A valine on a loop of the target, just beyond a glycine-proline pair, lay in the middle of the site, with charged residues on either side. The target was a DUF5666 domain-containing protein from Methylophilaceae, and the binder was a 92-residue minibinder.

Target sequence: MKLCNLFSTLSLLTVSTLLVSTPAMADEEFIGRIEERPAGNLGIWTISGQQVEVTEKTDIEPEQGPLVVGACVEVEHDKGVASEIETIKPEKCGKH

Starting binder: QNEEELEIEVFRDKDGDRWIAVIVRDGGLQRSFLMFRVTDEEIWYQVYTENGIEEFWFPEPPDQILEFTFEYNGKTYTLVFSVKENEAELYQ

Co-folded model of the target and the binder:
């Protein structure tokens, strides 16, 4: 009868649901200088020749100064959408 | 002729370092012209030139006031930054 198997399957699904609630982040990271950005934050930023999209969900972190053109930043992104852009010490980008 | 405006951003980061940027807006895009980082030990700054970004540093940080005079589009400007107040103004 399938009823006993359904009870065991329901218990396994609840455990799997708890495991799924722990998101894994598969972001790519790079460091570069901001070459071009919109006057507002949202839209396409060009950073060391790489384009990333900044959305309302992007964390913008002015840790080491303002995020202006010429600033050295670390970018985390997933499939071309920035999850975080953070200013870092200019020495980390070096001279161009 | 585009209407370019010079704006100042003043910011103090988590390490307490002071940042001053002179920003040019050009249509829907932002460009930085000049940016300073002032620490207890030095001044670092960069300038956007036609040949790219040039960087400079001096080992003598200001006690109270940083003054920097520059030309942009044929006009002379003086940036005045107060270290104590963490405030900047741009004068012609």
């Amino acid at each position: 009868m399938k009823l006993c198997n359904l009870f065991s399957t329901l218990s396994l699904l609840t455990v799997s649901t708890l495991l799924v609630s722990t998101p894994a982040m598969a972001d790519e990271e790079f460091i570069g200088r901001i070459e071009e950005r919109p006057a507002g934050n949202l839209g396409i930023w060009t950073i060391s020749g790489q384009q990333v999209e900044v959305t309302e969900k992007t964390d913008i972190e002015p840790e080491q100064g303002p995020l202006v053109v010429g600033a050295c930043v670390e970018v985390e992104h997933d499939k071309g959408v920035a999850s975080e852009i953070e200013t870092i010490k200019p020495e980390k980008c070096g001279k161009h | 002729q585009n209407e370019e405006e010079l704006e100042i951003e003043v910011f103090r980061d988590k390490d307490g370092d002071r940042w001053i940027a002179v920003i040019v807006r050009d249509g829907g895009l932002q460009r930085s012209f000049l940016m300073f980082r002032v620490t207890d030990e030095e001044i670092w700054y960069q300038v956007y030139t036609e040949n790219g970004i040039e960087e400079f540093w001096f080992p003598e940080p200001p006690d109270q006031i940083l003054e920097f005079t520059f030309e942009y589009n044929g006009k002379t400007y003086t940036l005045v930054f107060s270290v104590k107040e963490n405030e900047a103004e741009l004068y012609q």

All structures and effects described here came from computation, and none was measured experimentally. Each design was made from the running best and compared with it, and every swap was in the binder.

## Design 1: V24A/S32V/M35L

On the binder's third strand, S32 lay against target V68 and V69, and M35 against target P66, V68 and A71. V24, on the second strand, had no steady contact. Together the swaps were predicted to stabilize the complex, and the design became the running best.

V32 kept the serine's partners, L35 touched only V68, and A24 stayed out of contact. Binder I23 left V68, and binder Q46 lost its hydrogen bond to target R33. Valine favors strands and may suit this nonpolar patch better than serine, but no swap was tested alone.

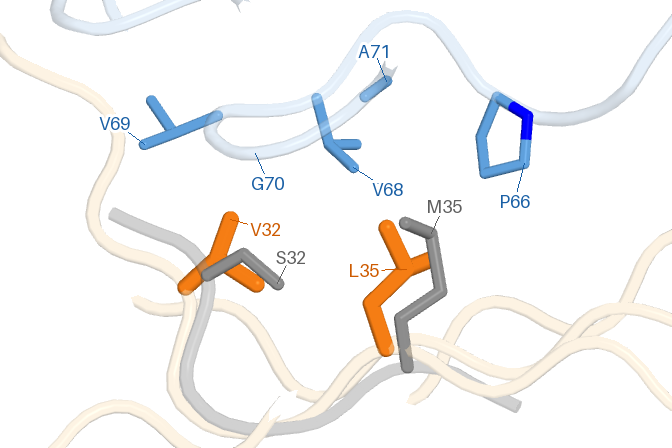
M35L and S32V near target P66, V68, V69, G70 and A71, with old side chains in gray, new ones in orange and target residues in blue. Here and below, any dashes link polar atoms that lie close in one sampled model; the text follows the consensus of the predictions, so the two can differ.

## Design 2: Q30M/E55D

Q30, on the third strand, rested on target R37 and V68, paired backbone to backbone with R37 and hydrogen-bonded to the V69 backbone. E55, on the fifth strand, formed a salt bridge with target R33. Predicted stability was about unchanged, and the running best stood.

M30 kept the backbone pairing and traded the bond to V69 for packing, perhaps an even exchange. The shorter D55 still reached R33, while binder R25 came near the like-charged target R37.

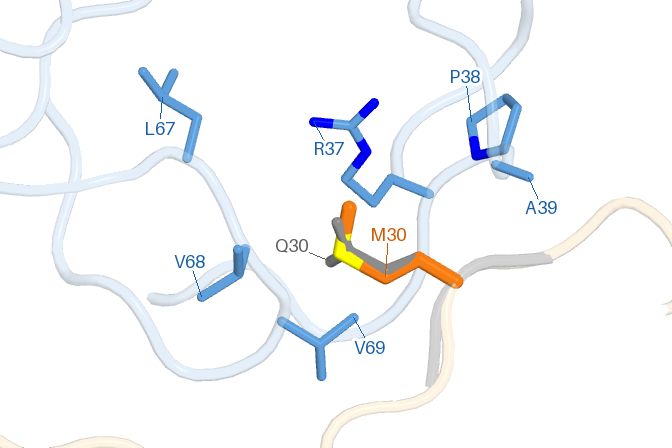
Q30M beside target R37, P38, A39 and L67 to V69.

## Design 3: L29K/Y48K

L29, on the third strand, leaned on target E36, and Y48, on the fourth, grazed target V69. By the model, this design was about as likely to bind as the running best, and it was not kept.

K29 added a salt bridge to E36, while K48 had no steady partner. Binder E55 gained packing on target R33, and binder W57 on target E91. Gains and losses may have cancelled.

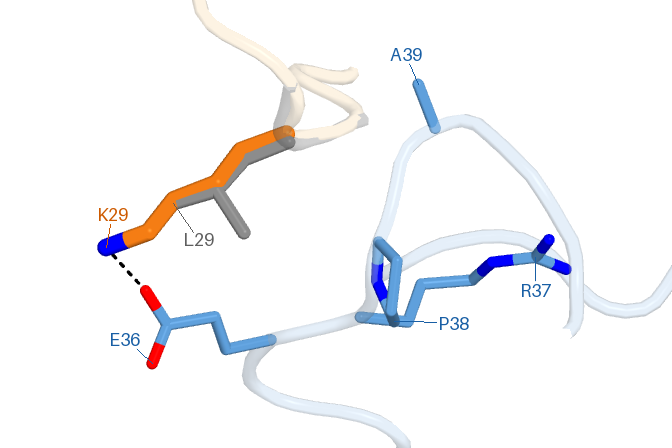
L29K next to target E36, R37, P38 and A39.

## Design 4: L35R/E55Q

L35 sat on target V68, and E55 paired with target R33. The swaps were predicted to destabilize the complex greatly.

The binder could no longer be placed with confidence, so its new contacts were unknown. Arginine would bring a charge onto a nonpolar patch, and glutamine would remove the charge that complemented R33. Either could have been responsible.

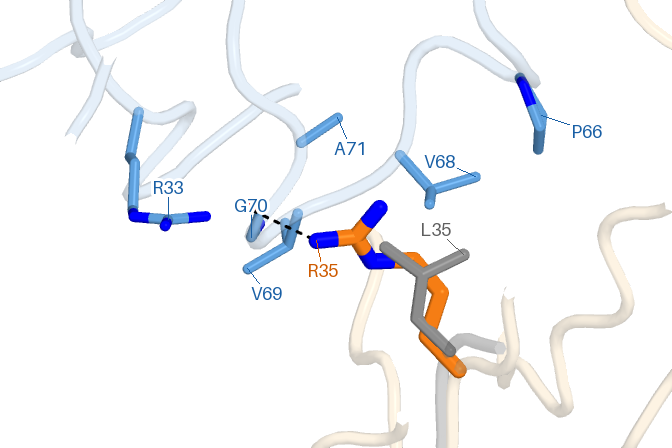
L35R with target R33, P66 and V68 to A71.

## Design 5: L29F

Here L29, which lay against target E36, was changed alone. The model found binding about equally likely, and leucine was retained.

F29 touched both E36 and R37 of the target. The position apparently had room for a ring but gained little from the extra surface.

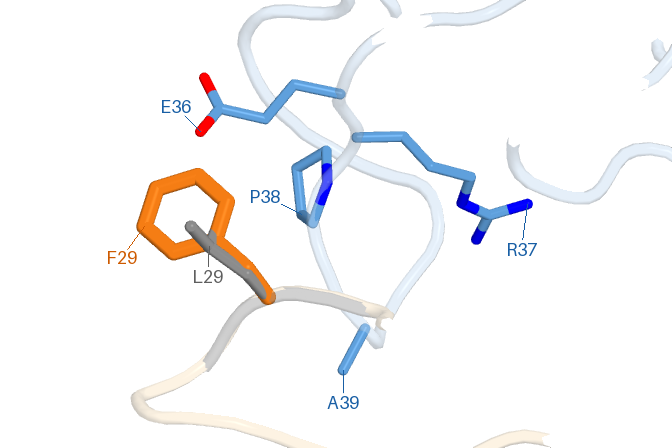
L29F alongside target E36 to A39.

## Design 6: D15Y/L29W/Q30V

D15, in a binder loop, had a hydrogen bond to target Q64 and a salt bridge to target K89. L29 touched target E36, and Q30 engaged target R37, V68 and V69. The design was far less likely to bind, by the model.

No reliable binding arrangement emerged. Tyrosine could not replace the aspartate's charge, valine lacked glutamine's reach and amide, and tryptophan added bulk, but these possible costs could not be separated.

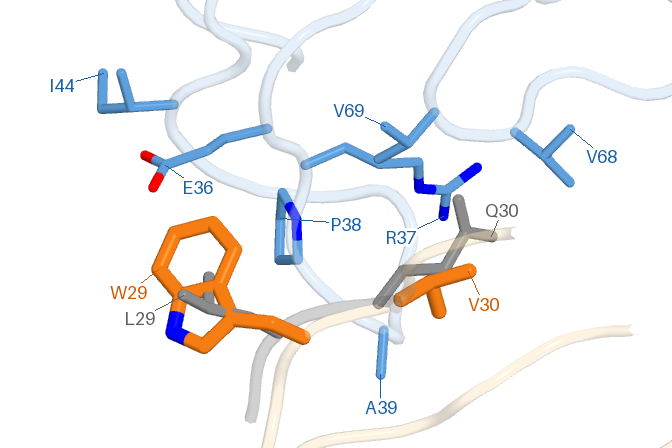
Q30V and L29W among target E36 to A39, I44, V68 and V69.

## Design 7: G28A/R37E

The loop residue G28 made a backbone hydrogen bond with target A39. Binder R37, on the third strand, lay on target P90 and formed a salt bridge with target E91. A large destabilization of the complex was predicted.

The model settled on no dependable pose. Reversing the charge probably turned attraction to E91 into repulsion, especially with binder E42 already nearby in the starting design. Alanine may also have strained a loop shape that needed glycine.

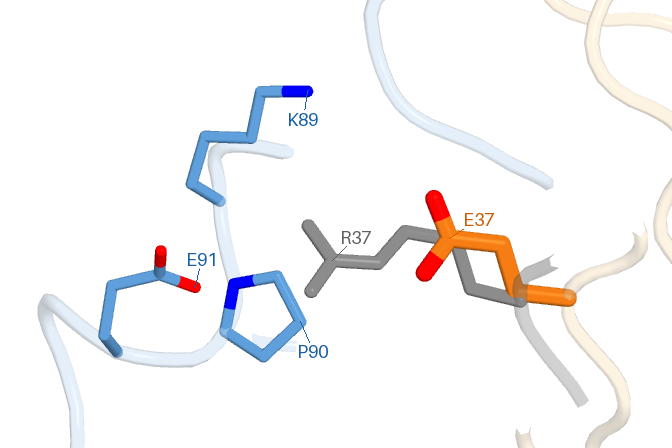
R37E near target K89, P90 and E91.

## Design 8: A21V

A21, on the second strand, made no lasting contact with the target. The swap was predicted to stabilize the complex and was carried into the new running best.

V21 reached target V68, joining binder Q30, V32 and L35 around it. The larger nonpolar side chain probably filled a space that alanine had left open. As the only swap, it could be credited with the gain.

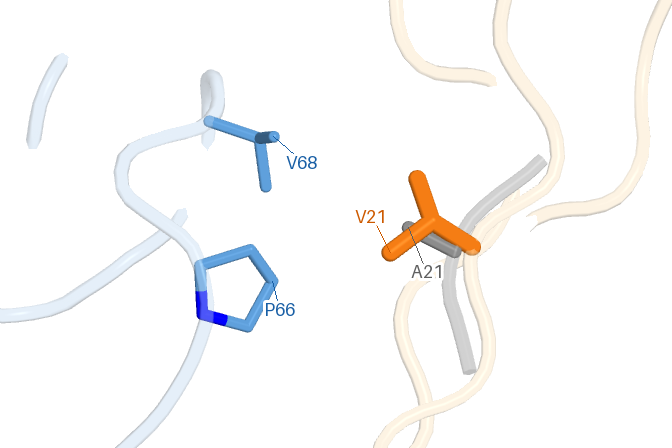
A21V beside target P66 and V68.

## Design 9: W57V

W57, on the fifth strand, rested against target E91. With the swap, the binder was less likely to bind, by the model.

V57 had no steady contact, and binder L35 lost its packing on target A71. Valine was probably too short to cover the surface reached by the broad indole ring.

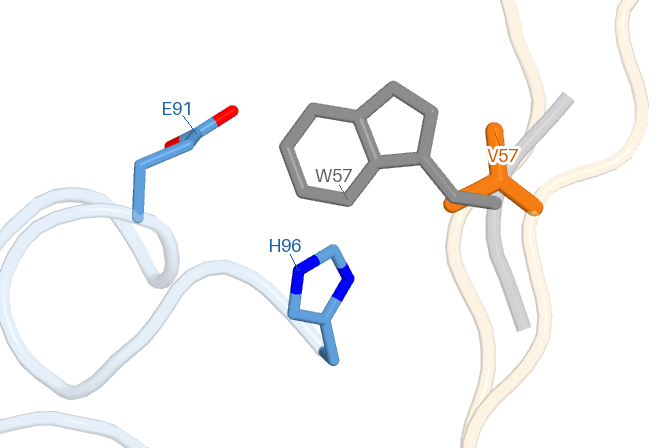
W57V with target E91 and H96.

## Design 10: F33Y/F36I

F33 and F36 belonged to the third strand, but neither touched the target consistently. By the model, the design was more likely to bind, and it became the running best with both swaps.

Y33 and I36 also made no steady contact, so the interface contacts did not explain the gain. An effect on the binder's own sheet was possible.

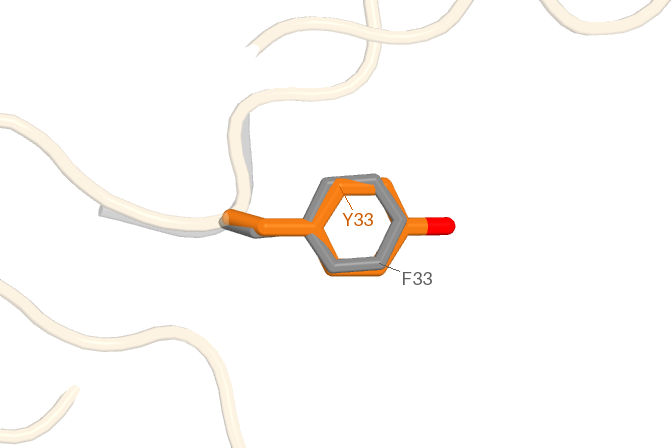
F33Y, with no target residue close enough to be drawn.

## Design 11: L29K/R37L

L29 touched target E36, while binder R37 lay on target P90 and paired with target E91. This combination was predicted to destabilize the complex severely.

L37 touched target K89 and P90 but could form no salt bridge, and K29 had no steady partner. Binder D13 and D17 gained salt bridges to K89, and binder Y48 bonded to the target V69 backbone. However, binder Q30 lost its backbone pairing with target R37, L35 left target G70, and W57 left target H96. As in design 7, removing the positive charge opposite E91 was a plausible cause, though again it was not isolated.

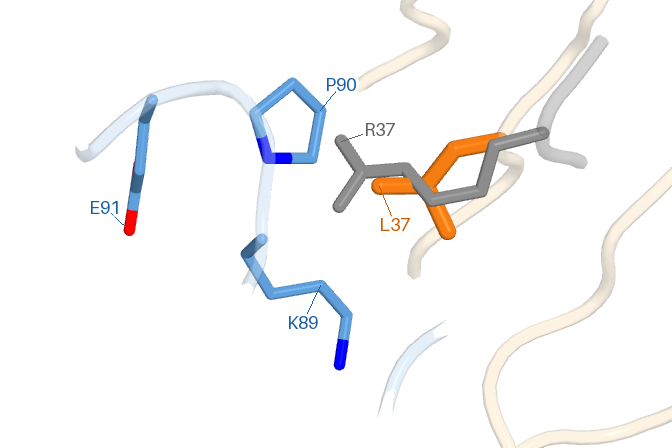
R37L against target K89, P90 and E91.

## Design 12: R25I/L29K

R25, on the second strand, lay against target A39, and L29 against target E36. Binding became less likely, by the model.

I25 still touched A39, and K29 both touched E36 and formed a salt bridge with it. With the old partners preserved, the contacts offered no clear reason for the decline.

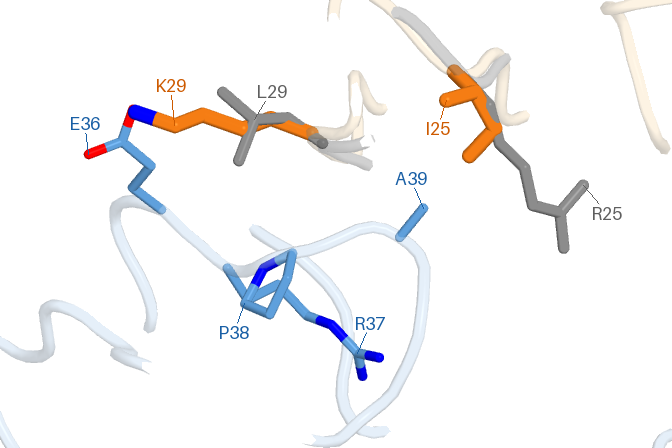
L29K and R25I near target E36 to A39, with the old binder laid onto the new pose.

## Design 13: E3L/V47L/V83T

E3 and V83 lay in loops and V47 on the fourth strand, all without steady target contacts. The prediction was a much less stable complex.

The new residues were likewise out of contact, although binder L35 lost its packing on target G70. That seemed too little to explain the drop, and the swaps may have disturbed the binder's fold.

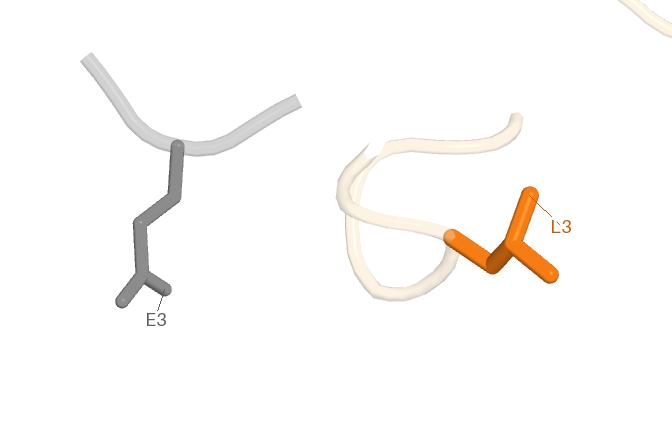
E3L, with the old binder laid onto the new pose and no target residue near enough to draw.

## Design 14: L29K

This time the swap at L29, the neighbor of target E36, was made alone. It was predicted to destabilize the complex.

K29 kept the packing and added a salt bridge to E36. An exposed ion pair may repay little of the cost of restraining a flexible lysine and displacing water. The swap could have accounted for the decline in design 12, whereas design 3 had tolerated it alongside Y48K in an earlier binder.

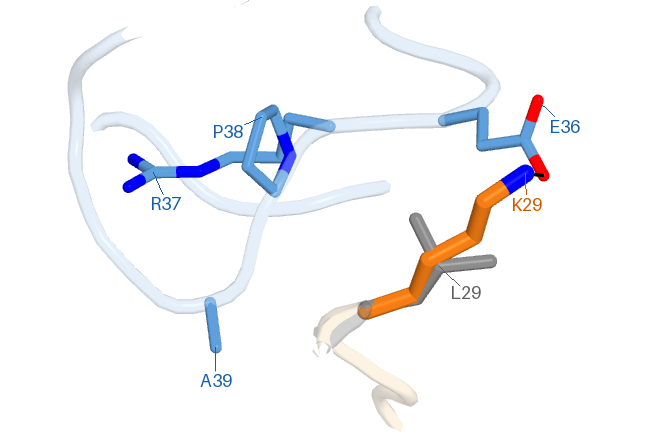
L29K facing target E36, with R37 to A39 also drawn.

## Design 15: E85T

E85 sat in a binder loop with no steady target partner. The swap left predicted stability essentially the same and was not carried forward.

T85 made no contact either, suggesting that this charge mattered little to the interface.

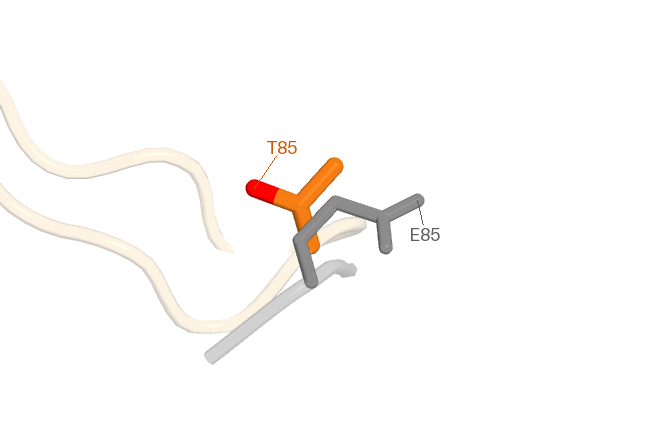
E85T, with no target residue within drawing distance.

## Design 16: W57V/P62G

In the running best, W57 now lay against target E91, K95 and H96, while the binder's loop residue P62 had no steady contact. The model rated the design less likely to bind.

Neither V57 nor G62 held a contact with the target. Given design 9, losing the tryptophan was probably enough to explain the result, leaving the effect of glycine uncertain.

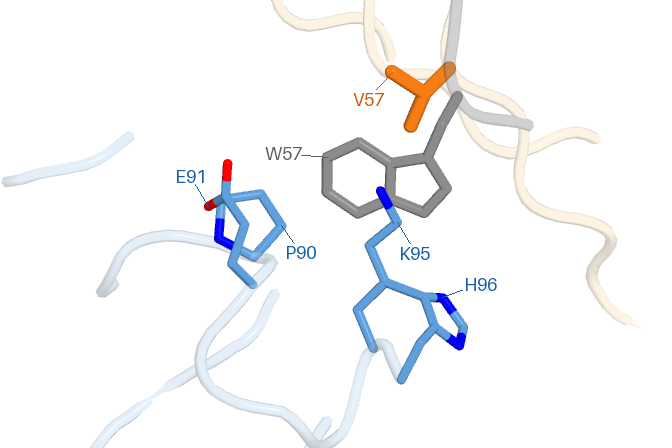
W57V near target P90, E91, K95 and H96.

## Design 17: L29K/W57V

L29 touched target E36, and W57 covered target E91, K95 and H96. Changing both was predicted to destabilize the complex strongly.

K29 formed a salt bridge with E36 but no longer packed on it, V57 lost the tryptophan's contacts, and binder L35 left target G70. Each swap had been unfavorable alone, and their costs appeared to accumulate.

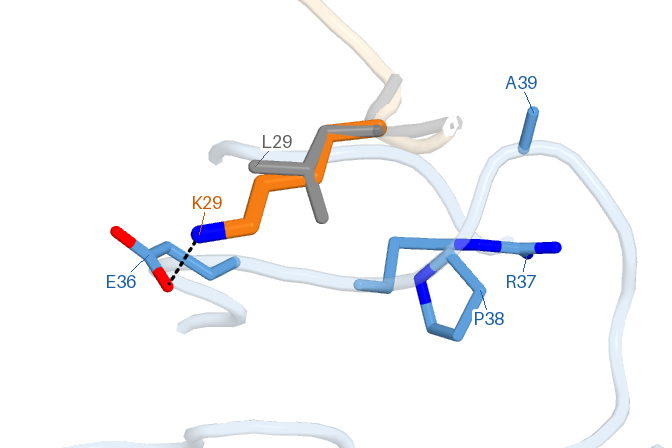
L29K and the target stretch from E36 to A39.

## Design 18: E50P/F68L

Neither E50, in a loop, nor F68, on the binder's sixth strand, had a steady target contact. The resulting design was less likely to bind, by the model.

P50 and L68 also stayed out of contact, so the cause was unclear. Proline may have constrained the loop, or leucine may have loosened the binder's own packing.

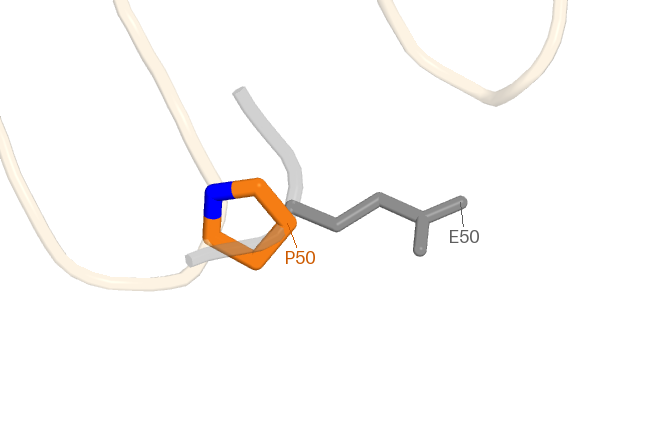
E50P, with no target residue close enough to show.

## Design 19: Q46L

Q46, on the fourth strand, lay against target G70 and hydrogen-bonded to its backbone. The swap was predicted to destabilize the complex.

L46 kept the packing but could not make the bond. Binder Y48 gained packing on target V69 and a bond to its backbone, which evidently did not compensate. The exposed backbone at G70 probably needed a polar partner.

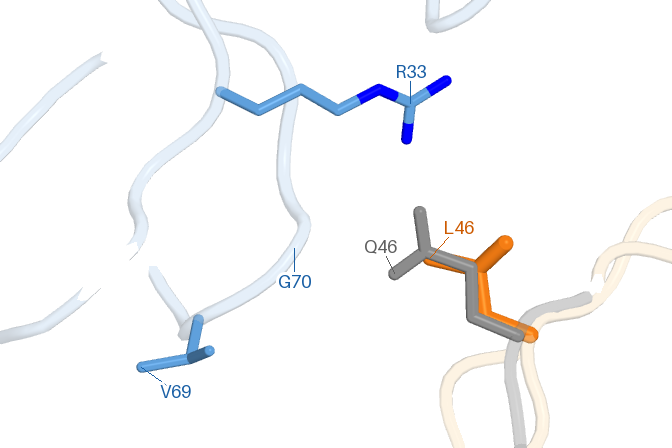
Q46L beside target R33, V69 and G70.

## The overall best and the target's preferences

Design 10 was the overall best, carrying A21V/V24A/S32V/F33Y/M35L/F36I. By the model, it was far more likely to bind than the starting binder, and its interface was predicted with confidence.

Final binder: QNEEELEIEVFRDKDGDRWIVVIARDGGLQRVYLLIRVTDEEIWYQVYTENGIEEFWFPEPPDQILEFTFEYNGKTYTLVFSVKENEAELYQ

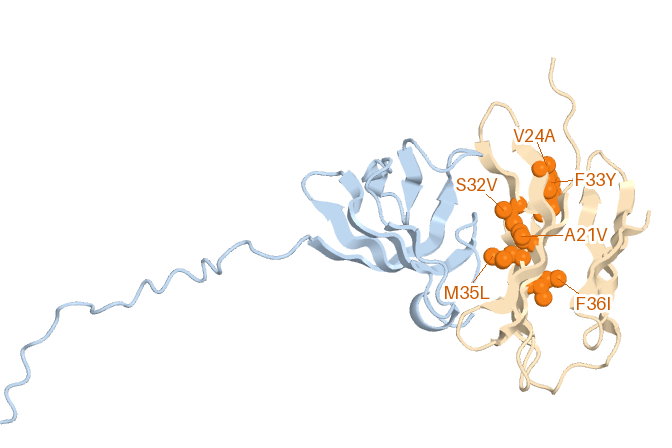
The whole final complex, with the target in pale blue, the binder in pale orange and side chains that differ from the start as orange spheres.

The predictions favored nonpolar side chains around target V68, supplied by binder V21, V32 and L35, although only V21 was shown to help on its own. Beside this patch they favored a hydrogen-bonding side chain at binder position 46 for the target G70 backbone, and a large ring at 57 against target E91, K95 and H96. Position 29 accepted leucine or phenylalanine.

Less directly, they supported a positive charge at binder position 37 opposite target E91, and an acid of either length at 55 opposite target R33. Binder G28 and Q30 paired with the target backbone at A39 and R37, and methionine appeared tolerable at 30. Binder F11, D13, K14, D15 and W19 held the target loop from P62 to P66, and binder W44 lay on target P90, but none of these was tested alone.

The predictions argued against shrinking binder W57, making Q46 nonpolar, or placing lysine at 29 merely to gain a salt bridge. Designs that put a charge on the V68 patch or removed the one facing E91 also fared poorly, as did some that altered only residues outside the interface.